# Fitting an antibody Fv to the helices and loops of a LAGLIDADG protein

The surface covered by the binder combined helices and loops, with several phenylalanines lying among exposed backbone groups. It belonged to a homing endonuclease LAGLIDADG domain-containing protein from Hymenobacter sp. CRA2. All structures and binding effects here were model predictions, and experiments might show something different.

Target sequence: MAPELVISYQDALLFVKHRLTGFAHGMLKPWALEHGMNYSMLVNLKNDKIHKQTPLLLQRLLGLFGFETSPMRIQADGVPTYVFLLKDKRTVKAFRQQLQFFDATPNT

Starting Fv: VH: QVQLVQSGAEVKKPGSSVKVSCKASGYTFTILPLNWVRQAPGQGLEWIGQIKPRSGKTNYNAKFQGRVTITVDKSTTTAYMELSSLRSEDTAVYFCAGLGFGPFGPYFAYWGQGTTVTVSS VL: DIQMTQSPSSLSASVGDRVTITCKASQDILNFLAWYQQKPGKAPKFLIYYASSSGWGVPDRFSGSGSGTDFTLTISSLQPEDFATYFCQQGYIFPLTFGQGTKLEIK

HC and LC denote the binder's heavy and light chains, each numbered sequentially. Every round began from the running best, and only improvements were carried forward.

## The HC loops and LC CDR3

Round 1 tried HC P53H + HC P103V + LC D28Q, and predicted binding went down. HC Pro103 had rested against target Phe23 and Phe65, while the other two residues had only grazed the surface. The variant could not be placed reliably, leaving the cause unresolved.

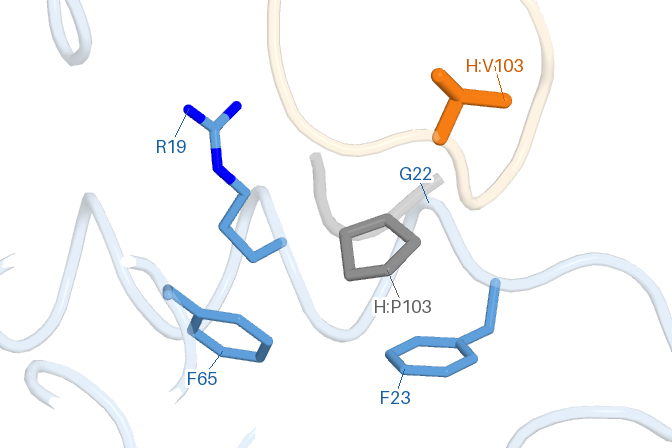
HC P103V overlaid on the earlier pose near target Phe23 and Phe65, with the old side chain gray, the new orange and target residues blue. Here and below, any dashes link polar atoms that lie close in one sampled model; the discussion ignores those that don't recur across predictions.

Round 2 concerned LC G91R, which worsened modelled binding. The glycine backbone had hydrogen-bonded to target Gln98. No dependable pose emerged, but a long, charged side chain may have been hard to accommodate at such a close approach.

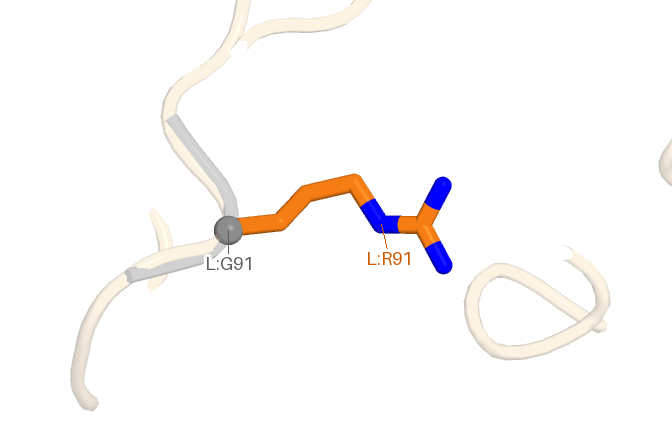
LC G91R overlaid on the earlier pose, with no target residue near enough to draw.

In round 3, the binder carrying HC K52H + HC G102N + LC Y92H was predicted to fall far short of the running best. HC Lys52 had bonded to the target Gln100 backbone and lain along Phe101 through Asp103, while LC Tyr92 had met target Ala94 and Gln98. HC Gly102 had made only glancing contacts. The new pose was uncertain, and no replacement could be blamed individually.

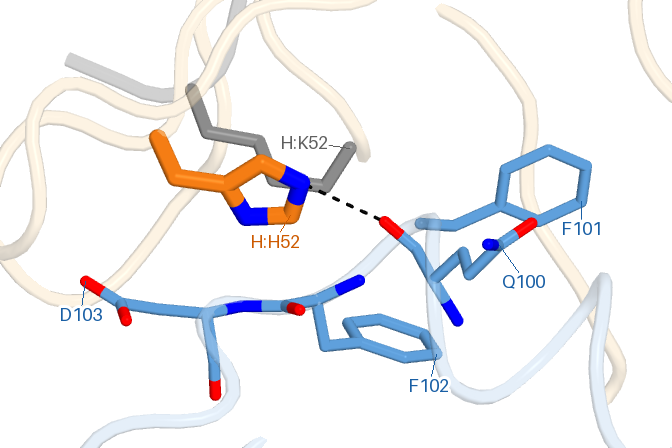
HC K52H beside target Gln100, Phe101, Phe102 and Asp103.

## The CDR1 loops and their neighbours

With LC L30I in round 4, the complex was expected to form more readily. Leucine had skimmed target Phe67, whereas isoleucine settled against target Gly66, and HC CDR3 gained contacts with target Thr21, Phe101 and Phe102. Branching nearer the backbone may have improved the overall seating. The replacement was kept.

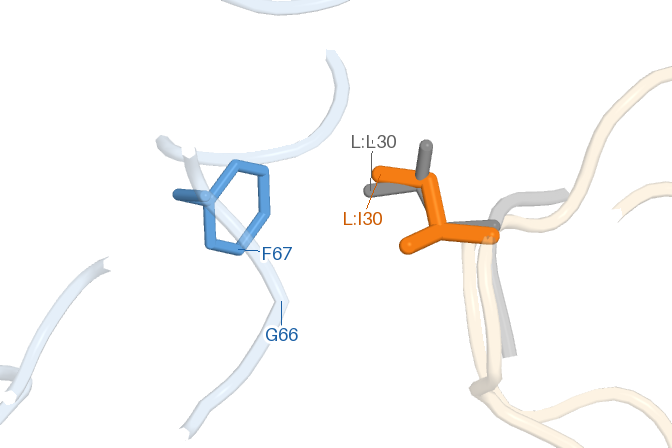
LC L30I beside target Gly66 and Phe67.

Round 5 combined HC L32F + HC L99G + HC F101G, and computed binding dropped sharply. The new HC Phe32 reached target Gly22, but the glycines gave up packing against target His18, Thr21, Phe101 and Phe102, and the binder shifted. Removing two large hydrophobic side chains probably outweighed the gain.

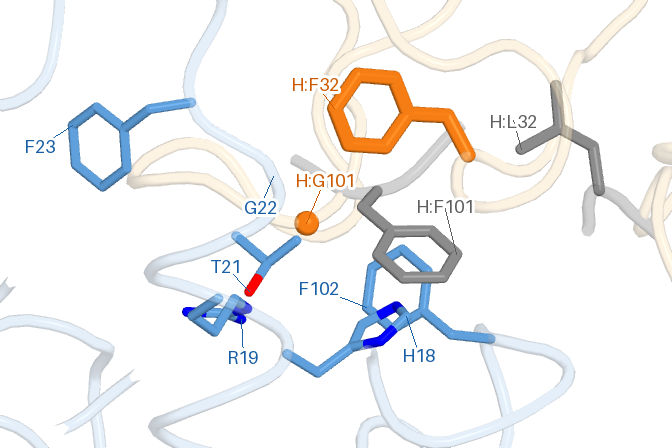
HC F101G + HC L32F near target His18, Thr21, Gly22 and Phe102.

Round 6 examined HC I31N + LC I93N + LC F94L, and predicted binding improved. Where isoleucine had made no lasting contact, HC Asn31 hydrogen-bonded to the target Thr21 backbone, a role suited to its amide. Both LC positions loosened their hold on target Gln97, though LC Leu94 still met target Phe101. The binder also moved, pairing the backbones of HC Gly26 and target His25. All three replacements were retained, their contributions unseparated.

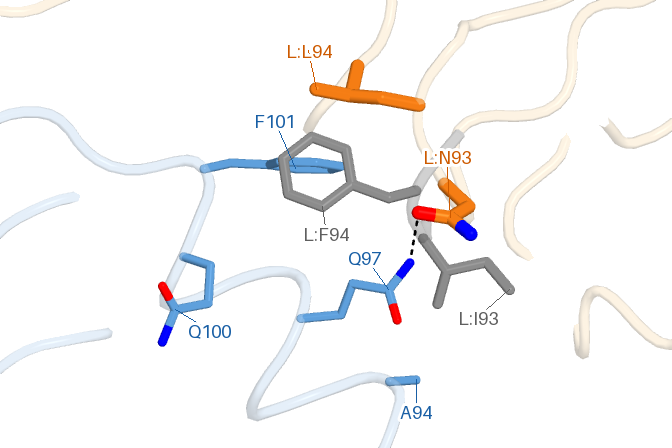
LC F94L + LC I93N near target Ala94, Gln97 and Phe101.

## HC CDR3 and the flanking contacts

Carrying HC P103M, the round 7 binder greatly underperformed the running best in modelled binding. Proline's packing against target Phe23 gave way to a backbone hydrogen bond with target Arg19. Methionine is also hydrophobic, so the loss suggested that proline's rigid ring mattered.

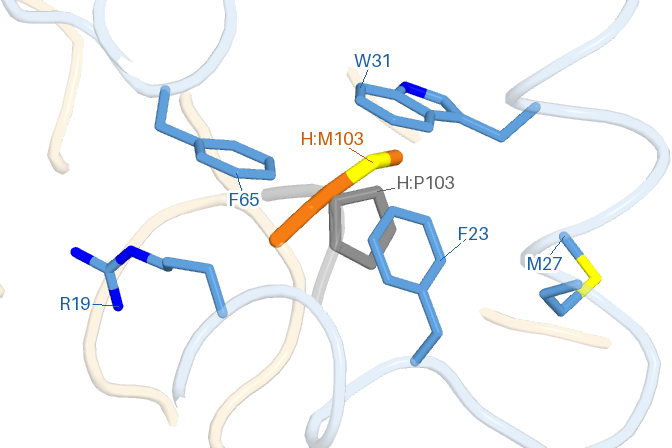
HC P103M near target Arg19, Phe23 and Trp31.

After HC G102W + HC P103Y + LC G91M in round 8, the complex was expected to form far less readily. Both new aromatic rings reached target Phe23, but the bond from the HC Gly102 backbone to target Arg19 disappeared. LC Met91 merely brushed target Phe101. Replacing the glycine-proline pair may have distorted the loop.

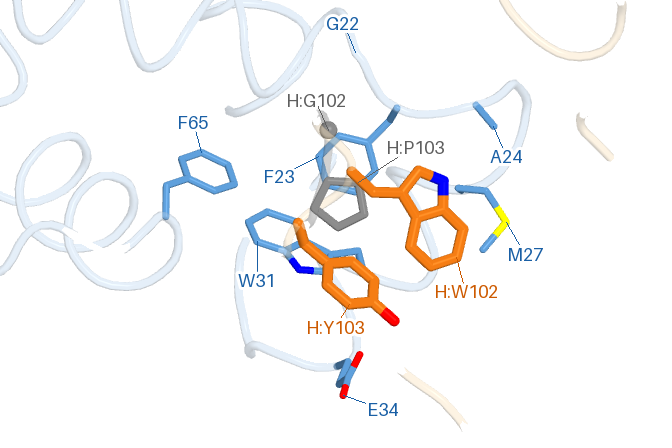
HC G102W + HC P103Y near target Phe23, Met27 and Trp31.

Round 9 introduced HC G105A, and predicted binding fell steeply. Alanine gained packing and a backbone hydrogen bond with target Arg19, which glycine had scarcely reached, while HC Phe101 lost contact with target Phe101. These changes did not readily explain so large a loss; the loop may have needed glycine's conformational freedom.

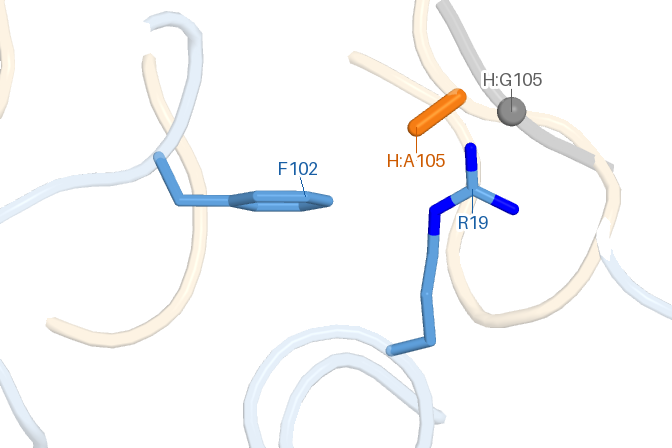
HC G105A beside target Arg19 and Phe102.

Round 10 concerned HC N31T + HC L32V + LC F32R, which weakened computed binding. The HC replacements preserved contacts with target Thr21 and Gly22. LC Arg32 bonded to the target Gly66 backbone and stayed against Phe67, but lacked the ring's packing with target Ala94 and Gln98. Some HC CDR2 contacts also lapsed, so the cost could not be localized.

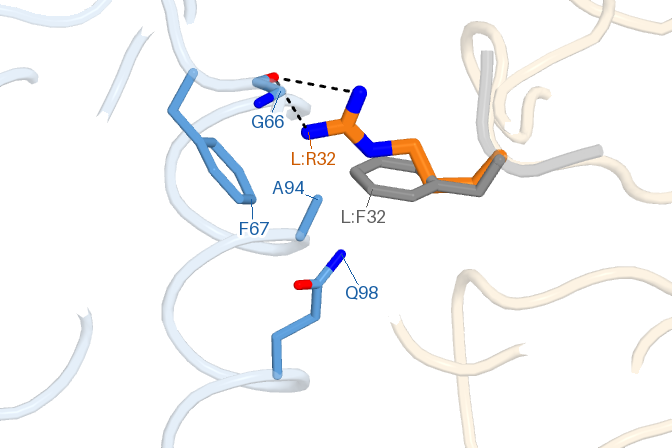
LC F32R among target Gly66, Phe67, Ala94 and Gln98.

In round 11, the binder bearing HC P103D trailed the running best by a wide margin in predicted binding. Aspartate still touched target Phe23 and added Trp31, but aromatic neighbours offer little compensation for burying a charge. As with methionine, losing proline's constraint was a plausible cause.

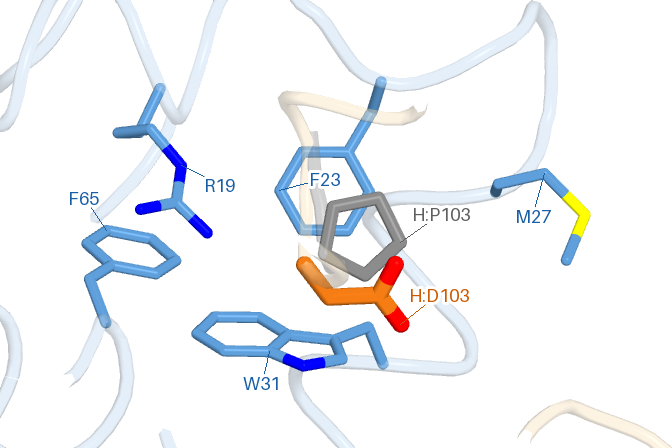
HC P103D near target Phe23, Met27 and Trp31.

With HC F104D in round 12, the complex was predicted to form less readily. Phenylalanine had only grazed target Arg19, and aspartate made no persistent contact. The effect was probably indirect, since HC Lys52 parted from target Phe101 and LC Trp56 from target Met27.

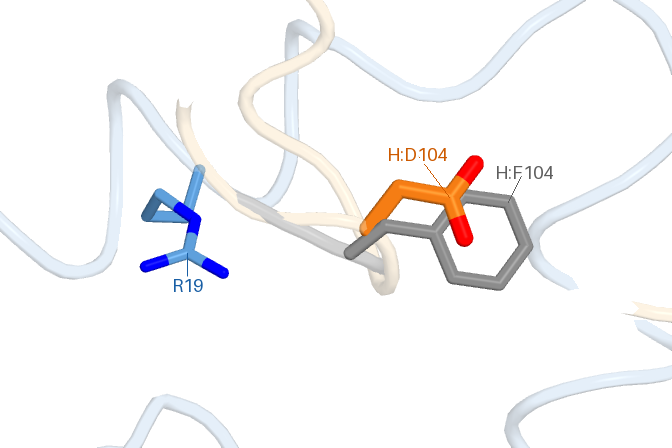
HC F104D near target Arg19.

Round 13 tried HC F101Y, and modelled binding stayed about level. Tyrosine kept the backbone bond to target Arg19 and the packing with target Arg19 and Phe102, though not with target Phe101. Either aromatic ring appeared adequate, and the running best retained phenylalanine.

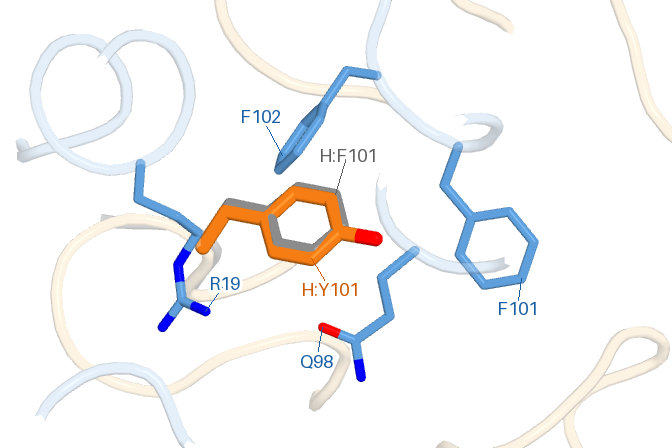
HC F101Y among target Arg19, Gln98, Phe101 and Phe102.

## The rim and the HC CDR3 tip

Round 14 examined HC K57G + LC F32L + LC S53R, which strengthened predicted binding. LC Arg53 reached the target Leu64 backbone with a hydrogen bond, plausibly spanning a gap too wide for serine. LC Leu32 made lighter contact than phenylalanine had, and HC position 57 remained unengaged. Elsewhere, HC Gln50 gained packing against target Phe101. The three entered the running best together, with no way to divide the credit.

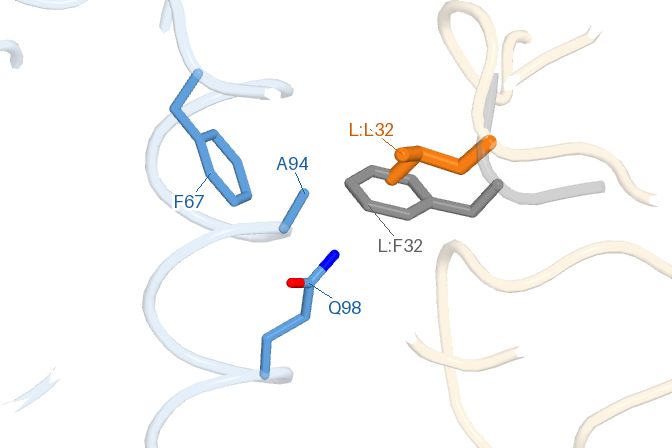
LC F32L beside target Phe67, Ala94 and Gln98.

The round 15 binder, carrying HC P103W + LC D28A + LC L94V, fell far below the running best in computed binding. Tryptophan lay against target Trp31 and His35 instead of Phe23, and LC Ala28 lacked aspartate's backbone bond to target Arg90. LC Val94 kept target Phe101 and added Gln97. HC Phe101 also lost its bond to target Arg19, consistent with a disturbed loop.

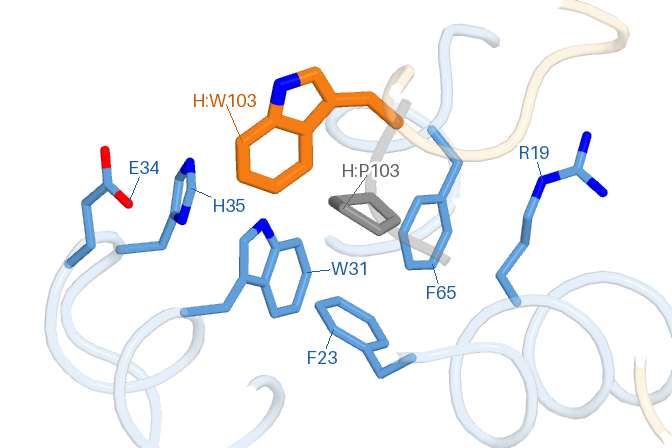
HC P103W near target Phe23, Trp31 and His35.

After HC G26A in round 16, the complex was expected to assemble less readily. The backbone pairing with target His25 vanished, as did the bonds from HC Thr28 to that histidine and from HC Asn31 to target Thr21. Even a methyl group may have disfavored the required backbone shape.

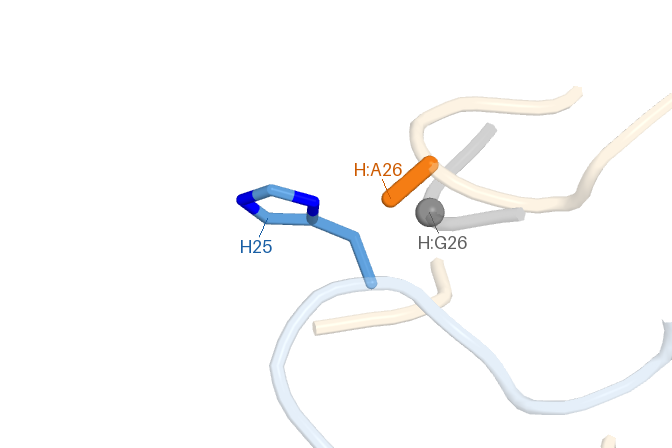
HC G26A beside target His25.

Round 17 combined HC G26L + HC L32D + LC Y50A, and predicted binding declined greatly. The original residues had engaged target His25, Gly22 and Gly66, respectively. No trustworthy pose was obtained, although disturbing three separate footholds at once was a reasonable explanation.

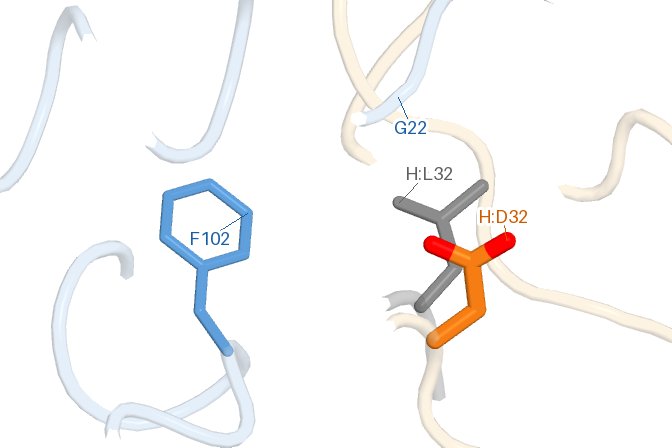
HC L32D near target Gly22 and Phe102.

Round 18 concerned LC Y92F, and modelled binding held roughly steady. Removing the hydroxyl cost a hydrogen bond to the target Arg90 backbone, but the ring still lay along target Arg90, Lys93 and Ala94. Packing seemed to be the main contribution here. The running best kept tyrosine.

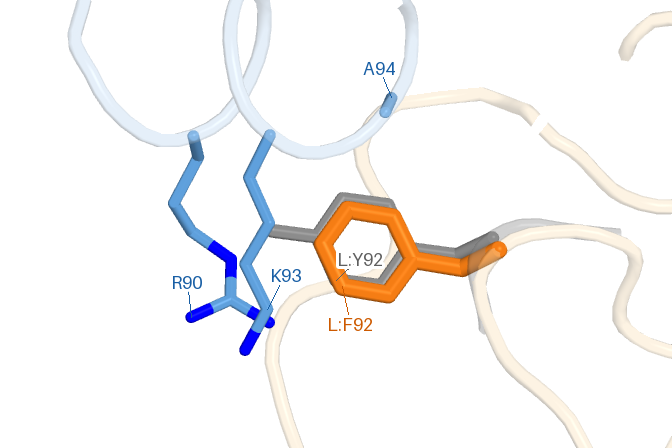
LC Y92F beside target Arg90, Lys93 and Ala94.

## The whole interface

The best design came from round 14 and was predicted to bind far better than the start. It carried HC I31N + HC K57G + LC L30I + LC F32L + LC S53R + LC I93N + LC F94L.

Final Fv: VH: QVQLVQSGAEVKKPGSSVKVSCKASGYTFTNLPLNWVRQAPGQGLEWIGQIKPRSGGTNYNAKFQGRVTITVDKSTTTAYMELSSLRSEDTAVYFCAGLGFGPFGPYFAYWGQGTTVTVSS VL: DIQMTQSPSSLSASVGDRVTITCKASQDIINLLAWYQQKPGKAPKFLIYYASRSGWGVPDRFSGSGSGTDFTLTISSLQPEDFATYFCQQGYNLPLTFGQGTKLEIK

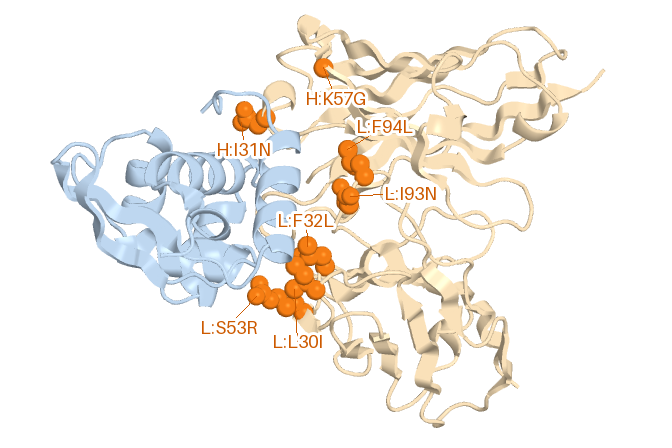
The final complex, with the target pale blue, the binder pale orange and side chains that differ from the start as orange spheres.

The predictions favored a largely hydrophobic cover for target Phe101 and Phe102, supplied by HC Leu99, Phe101 and Pro106 and LC Leu94. Beside it, HC Lys52, Arg54 and Ser55 hydrogen-bonded to the target stretch from Gln100 to Thr105. Either phenylalanine or tyrosine served at HC position 101 and LC position 92.

At the rim, the favored designs had a branched, hydrophobic isoleucine at LC position 30 and polar side chains able to reach the target backbone. HC Asn31 and LC Arg53 played the latter role, though neither was introduced alone.

The predictions also favored preserving the residues likely to shape the loops: glycine at HC positions 26 and 105, and HC Pro103 against target Phe23. HC Gly102 probably belonged with them, although it changed only in combinations. Changes to avoid included aspartate at HC positions 103 and 104, long side chains at LC position 91, and stripping the hydrophobic HC CDR3 residues down to glycine.